# Side-chain swaps in an antibody Fv against RNA polymerase subunit Rpo11

An aspartate, followed directly by another in a short loop, marked the site studied here on DNA-directed RNA polymerase subunit Rpo11 from a Thermoplasmatota archaeon. Around it lay a second loop, a helical face and a set of strands.

Target sequence: MESNVLTNTSKQLELEVIDEDETLLNPLIQVLLTYDDVDYASVITKHPSAPSRILYLRLISGAKAKPTDLLKKAVKQVKKETETFKKELEKAFK

Starting Fv: VH: EVQLVESGGGLVQPGGSLRLSCAASGYTGGSYHIHWVRQAPGKGLEWVARVNTGDLSTSYNQKFKGRFTLSVDNSKNTAYLQMNSLRAEDTAVYYCARNRPYWWGQGTLVTVSS VL: DIQMTQSPSSLSASVGDRVTITCRSSQSLLNEYGINFLHWYQQKPGKAPKLLIYTASNLQSGVPSRFSGSGSGTDFTLTISSLQPEDFATYFCSQVFEEPVTFGQGTKVEIK

The predicted pose of the binder on its target:
């Protein structure tokens, strides 16, 4: 997996993510959409056959948070939630 | 978890005023939008107004001819909808909603009747 | 203002049926980034609306996978692949492309 920053301003972030699909990125979008400063977030596929996706994030007017900091926060949260689910699944298989 | 609780609804005579409150709770330190949406008995949803708690900008449905005014007390995480010159057709359940995800309160009933 | 028109206004169906509800906007809800600013809500009697689908096709967390959304631009569809007894409700589409935010008139789904 590679990522390239296409746009990074005070209000928006476009992140190209190579060799990933919506399965990994959608949980990040769901978490981002719970945050106050987030106006909207989405995964964009410009070419269906292409190996890359665009993670787009826009903050509301007057937001003080940085888009990159919110994304880092969301990544940490998804990682934590995934580890919790893994542990519960391991209990259920016994 | 984000929660929204409306209050301030009740019975009022035509021409009267009410102030609705939308108390927000949840663990974020950022700015957000609070929307007011109303629903008359047996009818669909009608957007009333929005306030941005960060820059305090507002937007109103022109149908209400400026009779409704939004304000925010960020120290209490509470938005207010001041409704003036109330009419019978303003009778509705008034919901507040917080954007993304779309958390909705339980609604508060406003009845305008003589 | 963007007008939202739903069809049908009501329907009656059996448990297990596939149900489709359509929503048409008076102008395109697609922005320059390819995002359709169209949401679907479920509302049960006496309750606040509940978000089901955001941006036309994205399933909200905790919503059963039998719900799906499709369409783009001006024409959108909500599909329930196999109707369940708890799906008795009224369904609304909403555009958030521009203010004022506007809603479809609603579609009441009744279970036989």
């Amino acid at each position: 997996m590679e990522s390239n920053v296409l746009t990074n301003t005070s209000k928006q972030l476009e992140l190209e993510v190579i060799d990933e699909d919506e399965t990994l990125l959608n949980p990040l979008i769901q978490v981002l959409l719970t945050y106050d400063d987030v106006d909207y977030a989405s995964v964009i596929t410009k070419h269906p056959s292409a190996p890359s996706r665009i993670l787009y994030l826009r903050l509301i007017s007057g937001a003080k948070a940085k888009p990159t900091d919110l994304l880092k926060k969301a990544v940490k949260q998804v990682k934590k939630e995934t580890e919790t689910f893994k542990k519960e699944l391991e209990k259920a298989f016994k | 978890e984000v929660q929204l609780v409306e209050s301030g609804g009740g019975l009022v005579q035509p021409g009267g005023s009410l102030r609705l409150s939308c108390a927000a709770s949840g663990y974020t330190g950022g700015s957000y939008h609070i929307h007011w949406v109303r629903q008359a008995p047996g009818k669909g949803l009608e957007w009333v107004a929005r306030v941005n708690t960060g820059d305090l900008s507002t937007s109103y449905n022109q149908k209400f001819k400026g009779r409704f005014t939004l304000s925010v007390d960020n120290s209490k995480n509470t938005a207010y909808l001041q409704m003036n010159s109330l009419r019978a057709e303003d009778t509705a359940v008034y919901y507040c909603a917080r954007n993304r995800p779309y958390w909705w309160g339980q609604g508060t009933l406003v009845t305008v009747s003589s | 203002d963007i007008q939202m028109t739903q069809s049908p206004s009501s329907l009656s169906a059996s448990v297990g049926d596939r149900v489709t509800i359509t929503c048409r906007s008076s102008q395109s809800l697609l922005n320059e980034y390819g995002i359709n600013f169209l949401h679907w809500y479920q509302q049960k009697p006496g309750k606040a609306p509940k978000l089901l689908i955001y941006t036309a096709s994205n399933l909200q967390s905790g919503v059963p996978s039998r719900f799906s959304g499709s369409g783009s631009g001006t024409d959108f569809t909500l599909t329930i692949s196999s109707l369940q007894p708890e799906d008795f409700a009224t369904y609304f589409c909403s555009q958030v492309f521009e203010e004022p935010v506007t809603f479809g008139q609603g579609t009441k789904v009744e279970i036989k």

All structures and binding outcomes below were computed, and none was measured. Residues are numbered sequentially along each chain, not by an antibody convention. Each trial was built on and compared with the incumbent, the best design so far.

## 1. Heavy-chain Y32->H and light-chain S61->Q

Heavy-chain Y32, in CDR-H1, lay against target D36, while light-chain S61, in CDR-L2, grazed target Q30. Swapping them for histidine and glutamine was predicted to impair binding. No reliable pose emerged, and the cost could not be assigned to either swap.

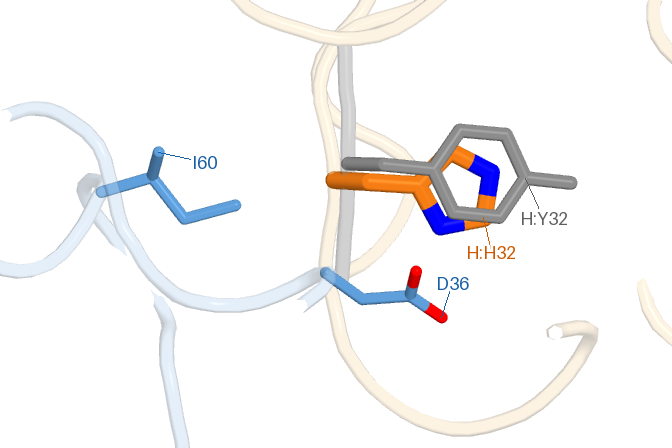
Heavy-chain Y32->H near target D36 and I60, with the old side chain gray, the new one orange and target residues blue. Dashes in these pictures mark polar contacts in a single prediction; the description keeps to bonds found in a majority of the models.

## 2. Heavy-chain S31->G

In CDR-H1, S31 made backbone hydrogen bonds with target D37 and rested on I60. The glycine variant ranked lower and could not be placed with confidence. Losing the side chain may have removed packing and loosened the backbone that held D37.

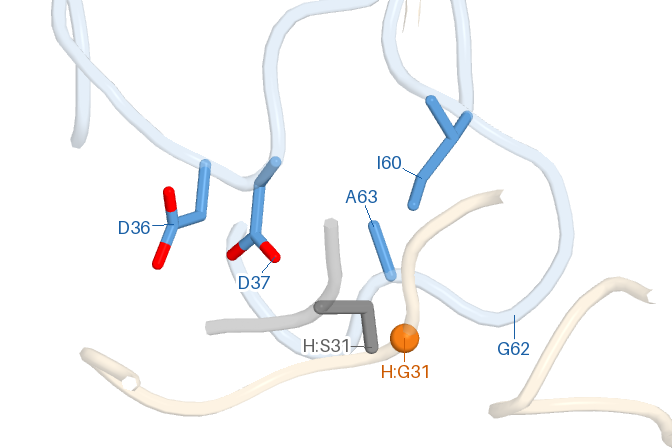
Heavy-chain S31->G beside target D36, D37, I60 and G62.

## 3. Heavy-chain N52->K and light-chain I35->L

Heavy-chain N52, in CDR-H2, hydrogen-bonded to the backbone of target S61, and light-chain I35, in CDR-L1, sat on target Y40 and S42. Together, the swaps were predicted to weaken binding, leaving the pose uncertain. Lysine may have been too long, or leucine differently branched enough to spoil the fit.

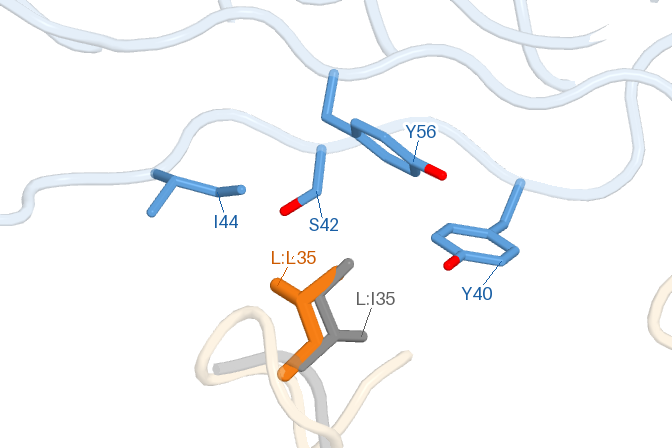
Light-chain I35->L, laid onto the earlier design's pose, with target Y40, S42, I44 and Y56.

## 4. Heavy-chain W103->R

The CDR-H3 tryptophan covered target T34 on the helix. Arginine was predicted to be damaging, and no dependable complex was obtained. A flexible, charged side chain was probably a poor substitute for the broad indole ring.

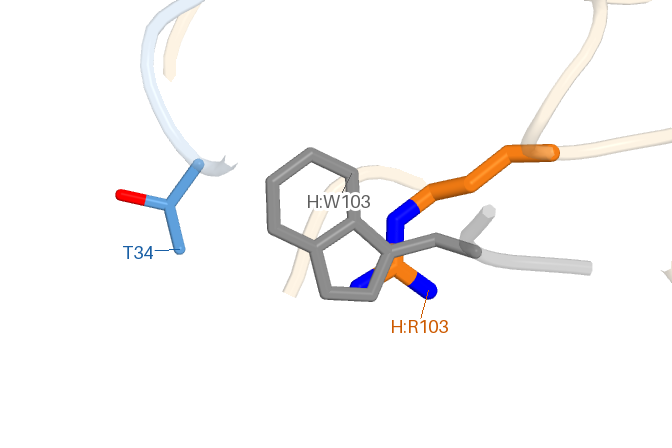
Heavy-chain W103->R next to target T34.

## 5. Heavy-chain S31->N and Y32->E

These CDR-H1 neighbours met the aspartate pair, S31 bonding to target D37 and Y32 leaning on D36. The double swap ranked below the incumbent, with no trustworthy pose. Glutamate could have been repelled by the aspartates, although this trial alone did not separate the swaps.

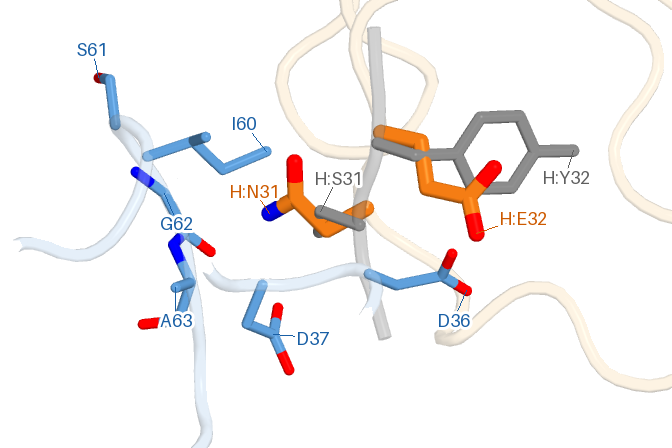
Heavy-chain S31->N and Y32->E, laid onto the earlier design's pose, near target D36, D37 and I60.

## 6. Heavy-chain N99->V and P101->W

Within CDR-H3, N99 brushed target V38 and P101 had no stable contact. The pair was predicted to impair binding, and the binding mode was unresolved. Valine's lack of a polar group or tryptophan's bulk may have been responsible.

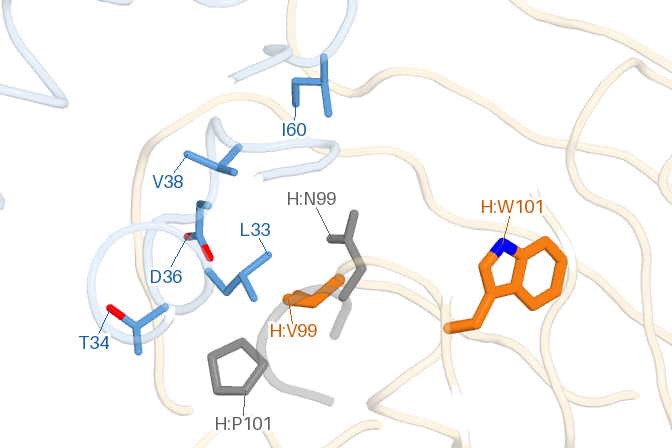
Heavy-chain N99->V and P101->W with target L33, T34, D36 and V38.

## 7. Heavy-chain G30->Y

G30 of CDR-H1 made only glancing contact with target D36 and D37. With tyrosine there, the design ranked lower and lacked a convincing pose. The loop may have needed glycine's small size or conformational freedom to approach the aspartates.

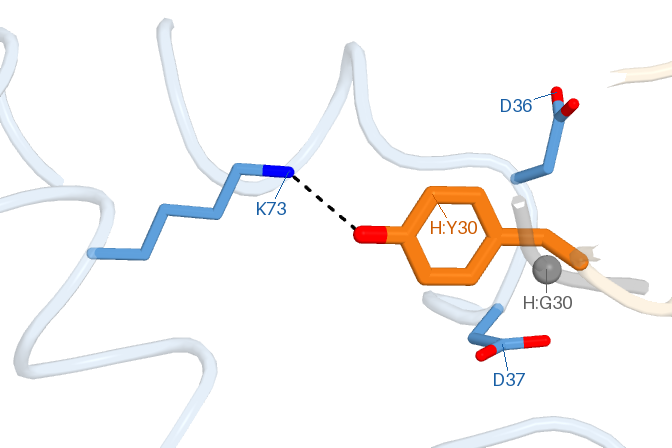
Heavy-chain G30->Y near target D36, D37 and K73.

## 8. Heavy-chain Y32->M

Methionine alone replaced the ring lying against target D36. This was predicted to weaken binding, and no firm pose was found. Histidine and glutamate here had also appeared in lower-ranked variants, suggesting that the large, rigid tyrosine ring suited the position.

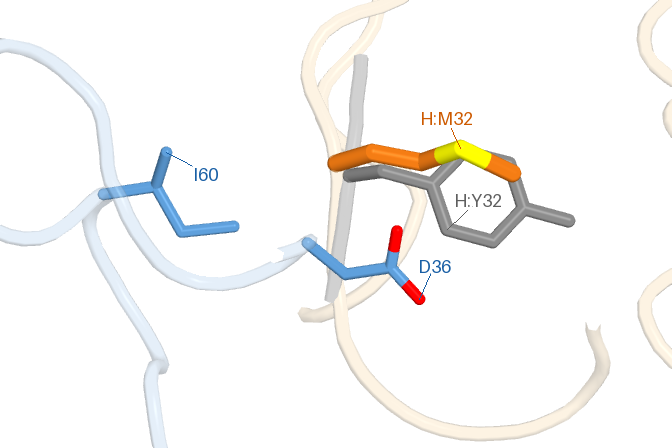
Heavy-chain Y32->M beside target D36 and I60.

## 9. Heavy-chain S31->N

The serine that bonded to target D37 and touched I60 became asparagine, this time with Y32 intact. The swap was predicted to improve binding and was carried forward. N31 kept the D37 bonds, hydrogen-bonded to the backbone of target G62 and lay against K64 in place of I60; heavy-chain N52 also gained a bond to target S61. The longer amide apparently bridged the two target loops, which pointed to Y32->E as the liability in trial 5.

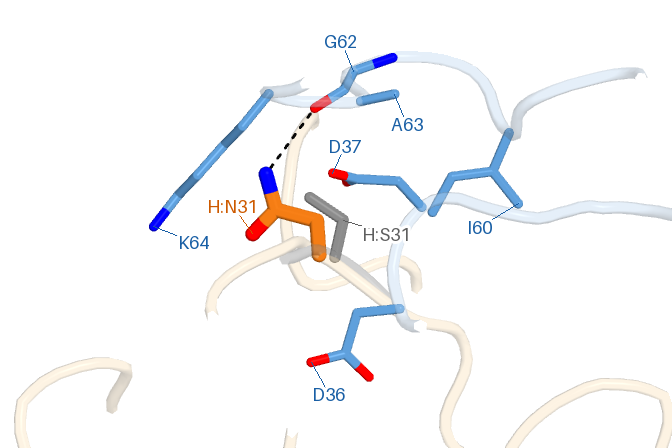
Heavy-chain S31->N with target D37, I60, G62 and K64.

## 10. Heavy-chain H33->N and N52->D

H33 of CDR-H1 rested on target I60, and N52 hydrogen-bonded to target S61. The combination was predicted to be tolerated, with no clear gain, so the incumbent stayed. N33 scarcely reached I60, but D52 bonded to S61 and the G62 backbone, and heavy-chain D55 settled against G62. The new contacts may have offset the lost packing.

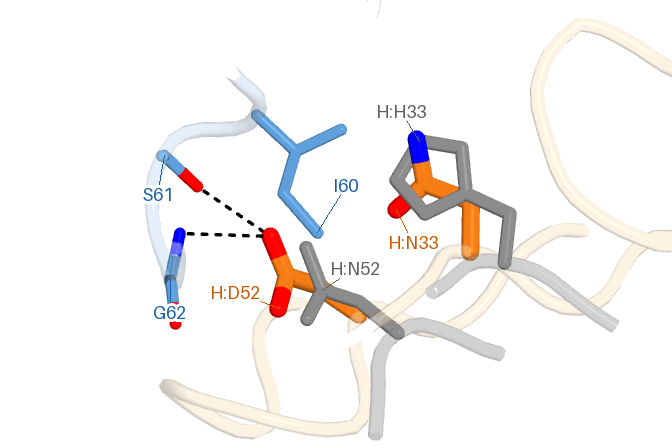
Heavy-chain N52->D and H33->N facing target I60, S61 and G62.

## 11. Heavy-chain H33->E

The histidine on target I60 was swapped for glutamate. This variant ranked far lower, with no credible pose. Since neutral asparagine had been tolerated alongside D52, the likely problem was a negative charge pressed against a hydrophobic side chain.

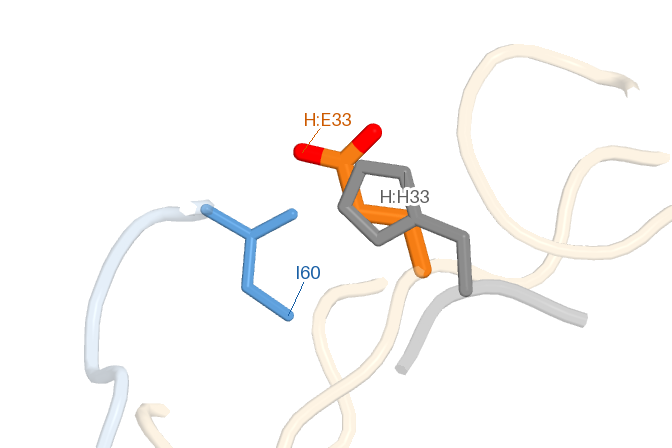
Heavy-chain H33->E next to target I60.

## 12. Heavy-chain Y27->R

Y27, in CDR-H1, lay against target D36. Arginine was predicted to be severely damaging, and the complex could not be modelled reliably. Any attraction to the aspartate seemingly failed to compensate for the ring, which may also have supported the antibody loop.

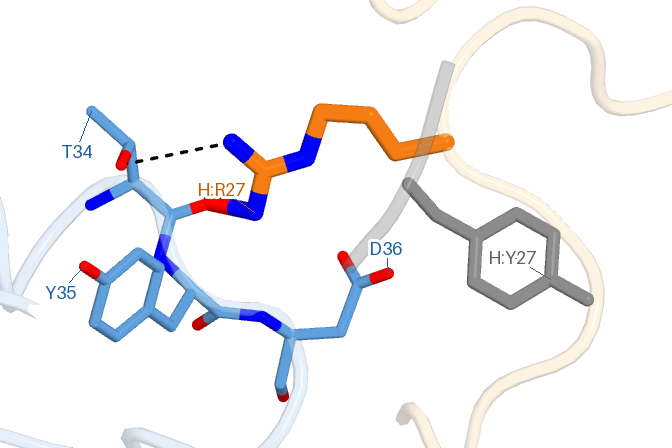
Heavy-chain Y27->R with target T34, Y35 and D36.

## 13. Heavy-chain G29->E

The backbone of G29, in CDR-H1, hydrogen-bonded to target D36 and K64. Glutamate left predicted binding essentially unchanged and was not kept. E29 retained the D36 bond and formed a salt bridge with target K73 but lost the K64 bond, plausibly an even exchange.

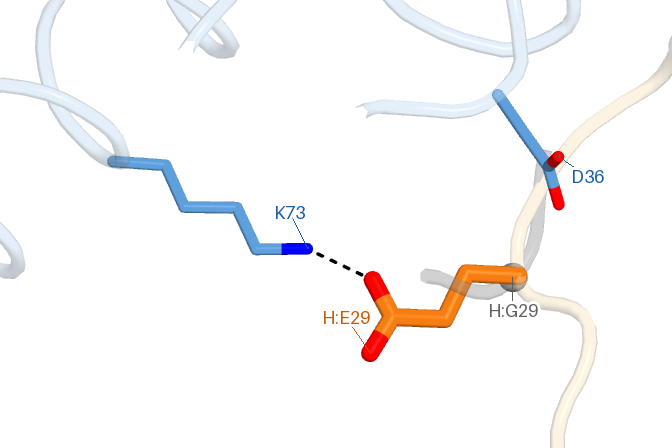
Heavy-chain G29->E near target D36 and K73.

## 14. Light-chain S61->Y

In the incumbent, this serine hydrogen-bonded through its backbone to target Q30. The tyrosine variant ranked about level and was set aside. The same bond persisted, suggesting that the side chain contributed little.

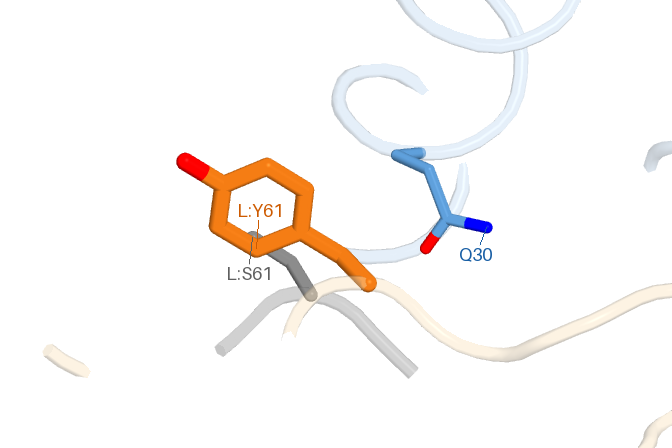
Light-chain S61->Y beside target Q30.

## 15. Heavy-chain P101->L

Leucine replaced the CDR-H3 proline, which had no lasting target contact. The swap was predicted to be advantageous and entered the incumbent. L101 made no steady contact either, but the interface shifted. Heavy-chain R100 gained a salt bridge with target D39, heavy-chain N99 bonded to the target V38 backbone, and heavy-chain V2 met target T34. Meanwhile, R100 left target L33, and heavy-chain N52 lost a bond to target S61. Removing proline's constraint probably let CDR-H3 reseat itself.

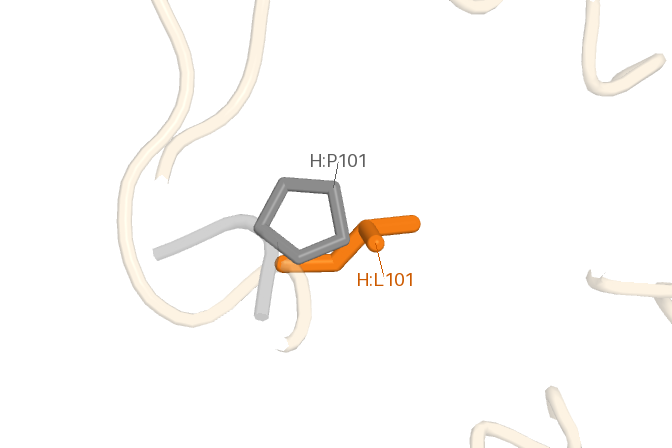
Heavy-chain P101->L, with no target residue close enough to be drawn.

## 16. Light-chain Q60->N

Q60 of CDR-L2 only skimmed target Q30. Shortening it was predicted to be roughly neutral, and the incumbent stood. N60 was equally peripheral. Heavy-chain T28 lost its packing on target Y35, a distant change with no evident explanation.

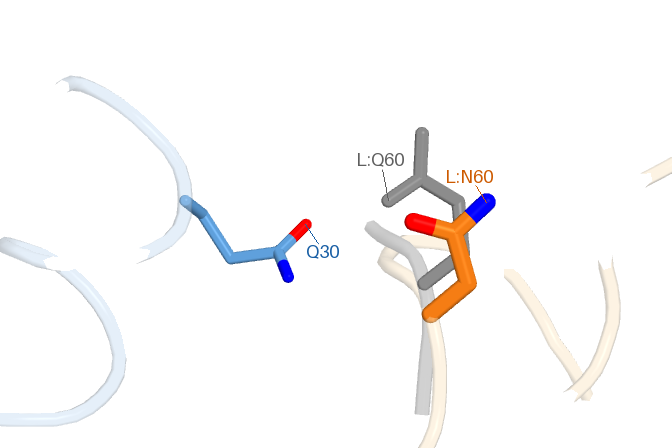
Light-chain Q60->N near target Q30.

## 17. Heavy-chain R98->K and light-chain F37->M

Heavy-chain R98, in CDR-H3, formed a salt bridge with target D36, and light-chain F37, in CDR-L1, pressed on target Y40. The two swaps were predicted to strengthen binding and were retained. K98 and M37 preserved those interactions, while heavy-chain R100 and Y102 gained packing on Y40, and heavy-chain Y27 on target T34. Slimmer side chains may have allowed a closer fit, though neither swap was tested alone.

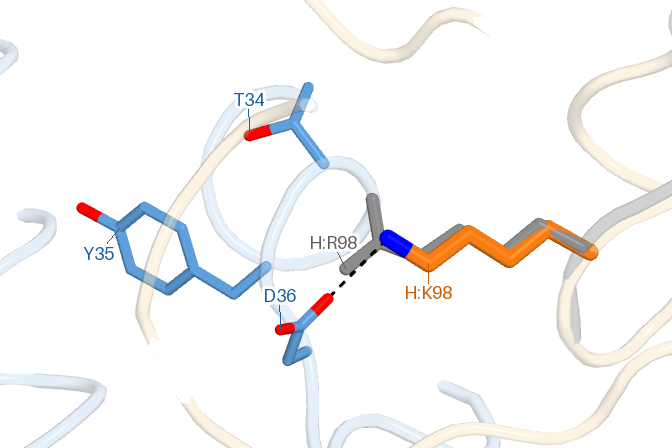
Heavy-chain R98->K with target T34, Y35 and D36.

## The final design and the preferences of the site

The best design carried heavy-chain S31->N, R98->K and P101->L with light-chain F37->M. It ranked far above the starting Fv, and its predicted interface was confident.

Final Fv: VH: EVQLVESGGGLVQPGGSLRLSCAASGYTGGNYHIHWVRQAPGKGLEWVARVNTGDLSTSYNQKFKGRFTLSVDNSKNTAYLQMNSLRAEDTAVYYCAKNRLYWWGQGTLVTVSS VL: DIQMTQSPSSLSASVGDRVTITCRSSQSLLNEYGINMLHWYQQKPGKAPKLLIYTASNLQSGVPSRFSGSGSGTDFTLTISSLQPEDFATYFCSQVFEEPVTFGQGTKVEIK

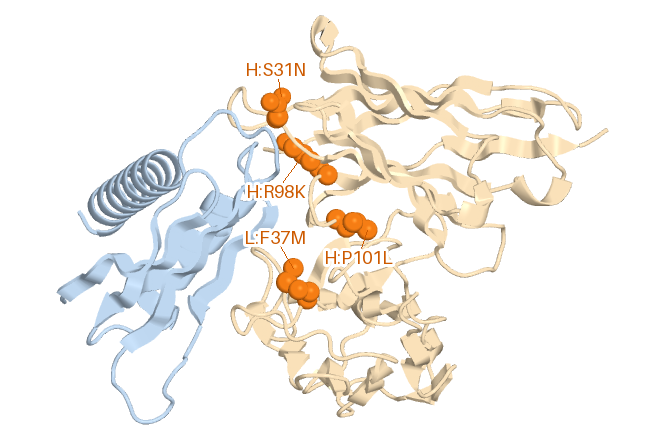
The final complex, with the target pale blue, the binder pale orange and side chains that differ from the start as orange spheres.

At target D36 and D37, the predictions favored a positive charge at heavy-chain 98, tyrosines at heavy-chain 27 and 32, and glycine at heavy-chain 30. Asparagine at heavy-chain 31 linked this loop to target G62 and K64. That second loop suited an uncharged heavy-chain 33 against I60 and short hydrogen-bonding side chains at heavy-chain 52 and 55.

On the helix, the predictions favored aromatic cover, with heavy-chain W103 on target T34 and light-chain Y54 on target I29 and L33. On the strands, target D39 paired with heavy-chain R100, while target Y40 was surrounded by heavy-chain Y102 and hydrophobic light-chain I35 and M37. Leucine was preferred to proline at heavy-chain 101, apparently for loop shape.

The predictions argued against giving up the aromatic rings at heavy-chain 27, 32 and 103, placing glutamate against target I60 or, less certainly, D36, adding bulk at heavy-chain 30, and removing the side chain at heavy-chain 31. Single swaps at heavy-chain 29 and light-chain 60 and 61 were predicted to be tolerated but offered no clear advantage.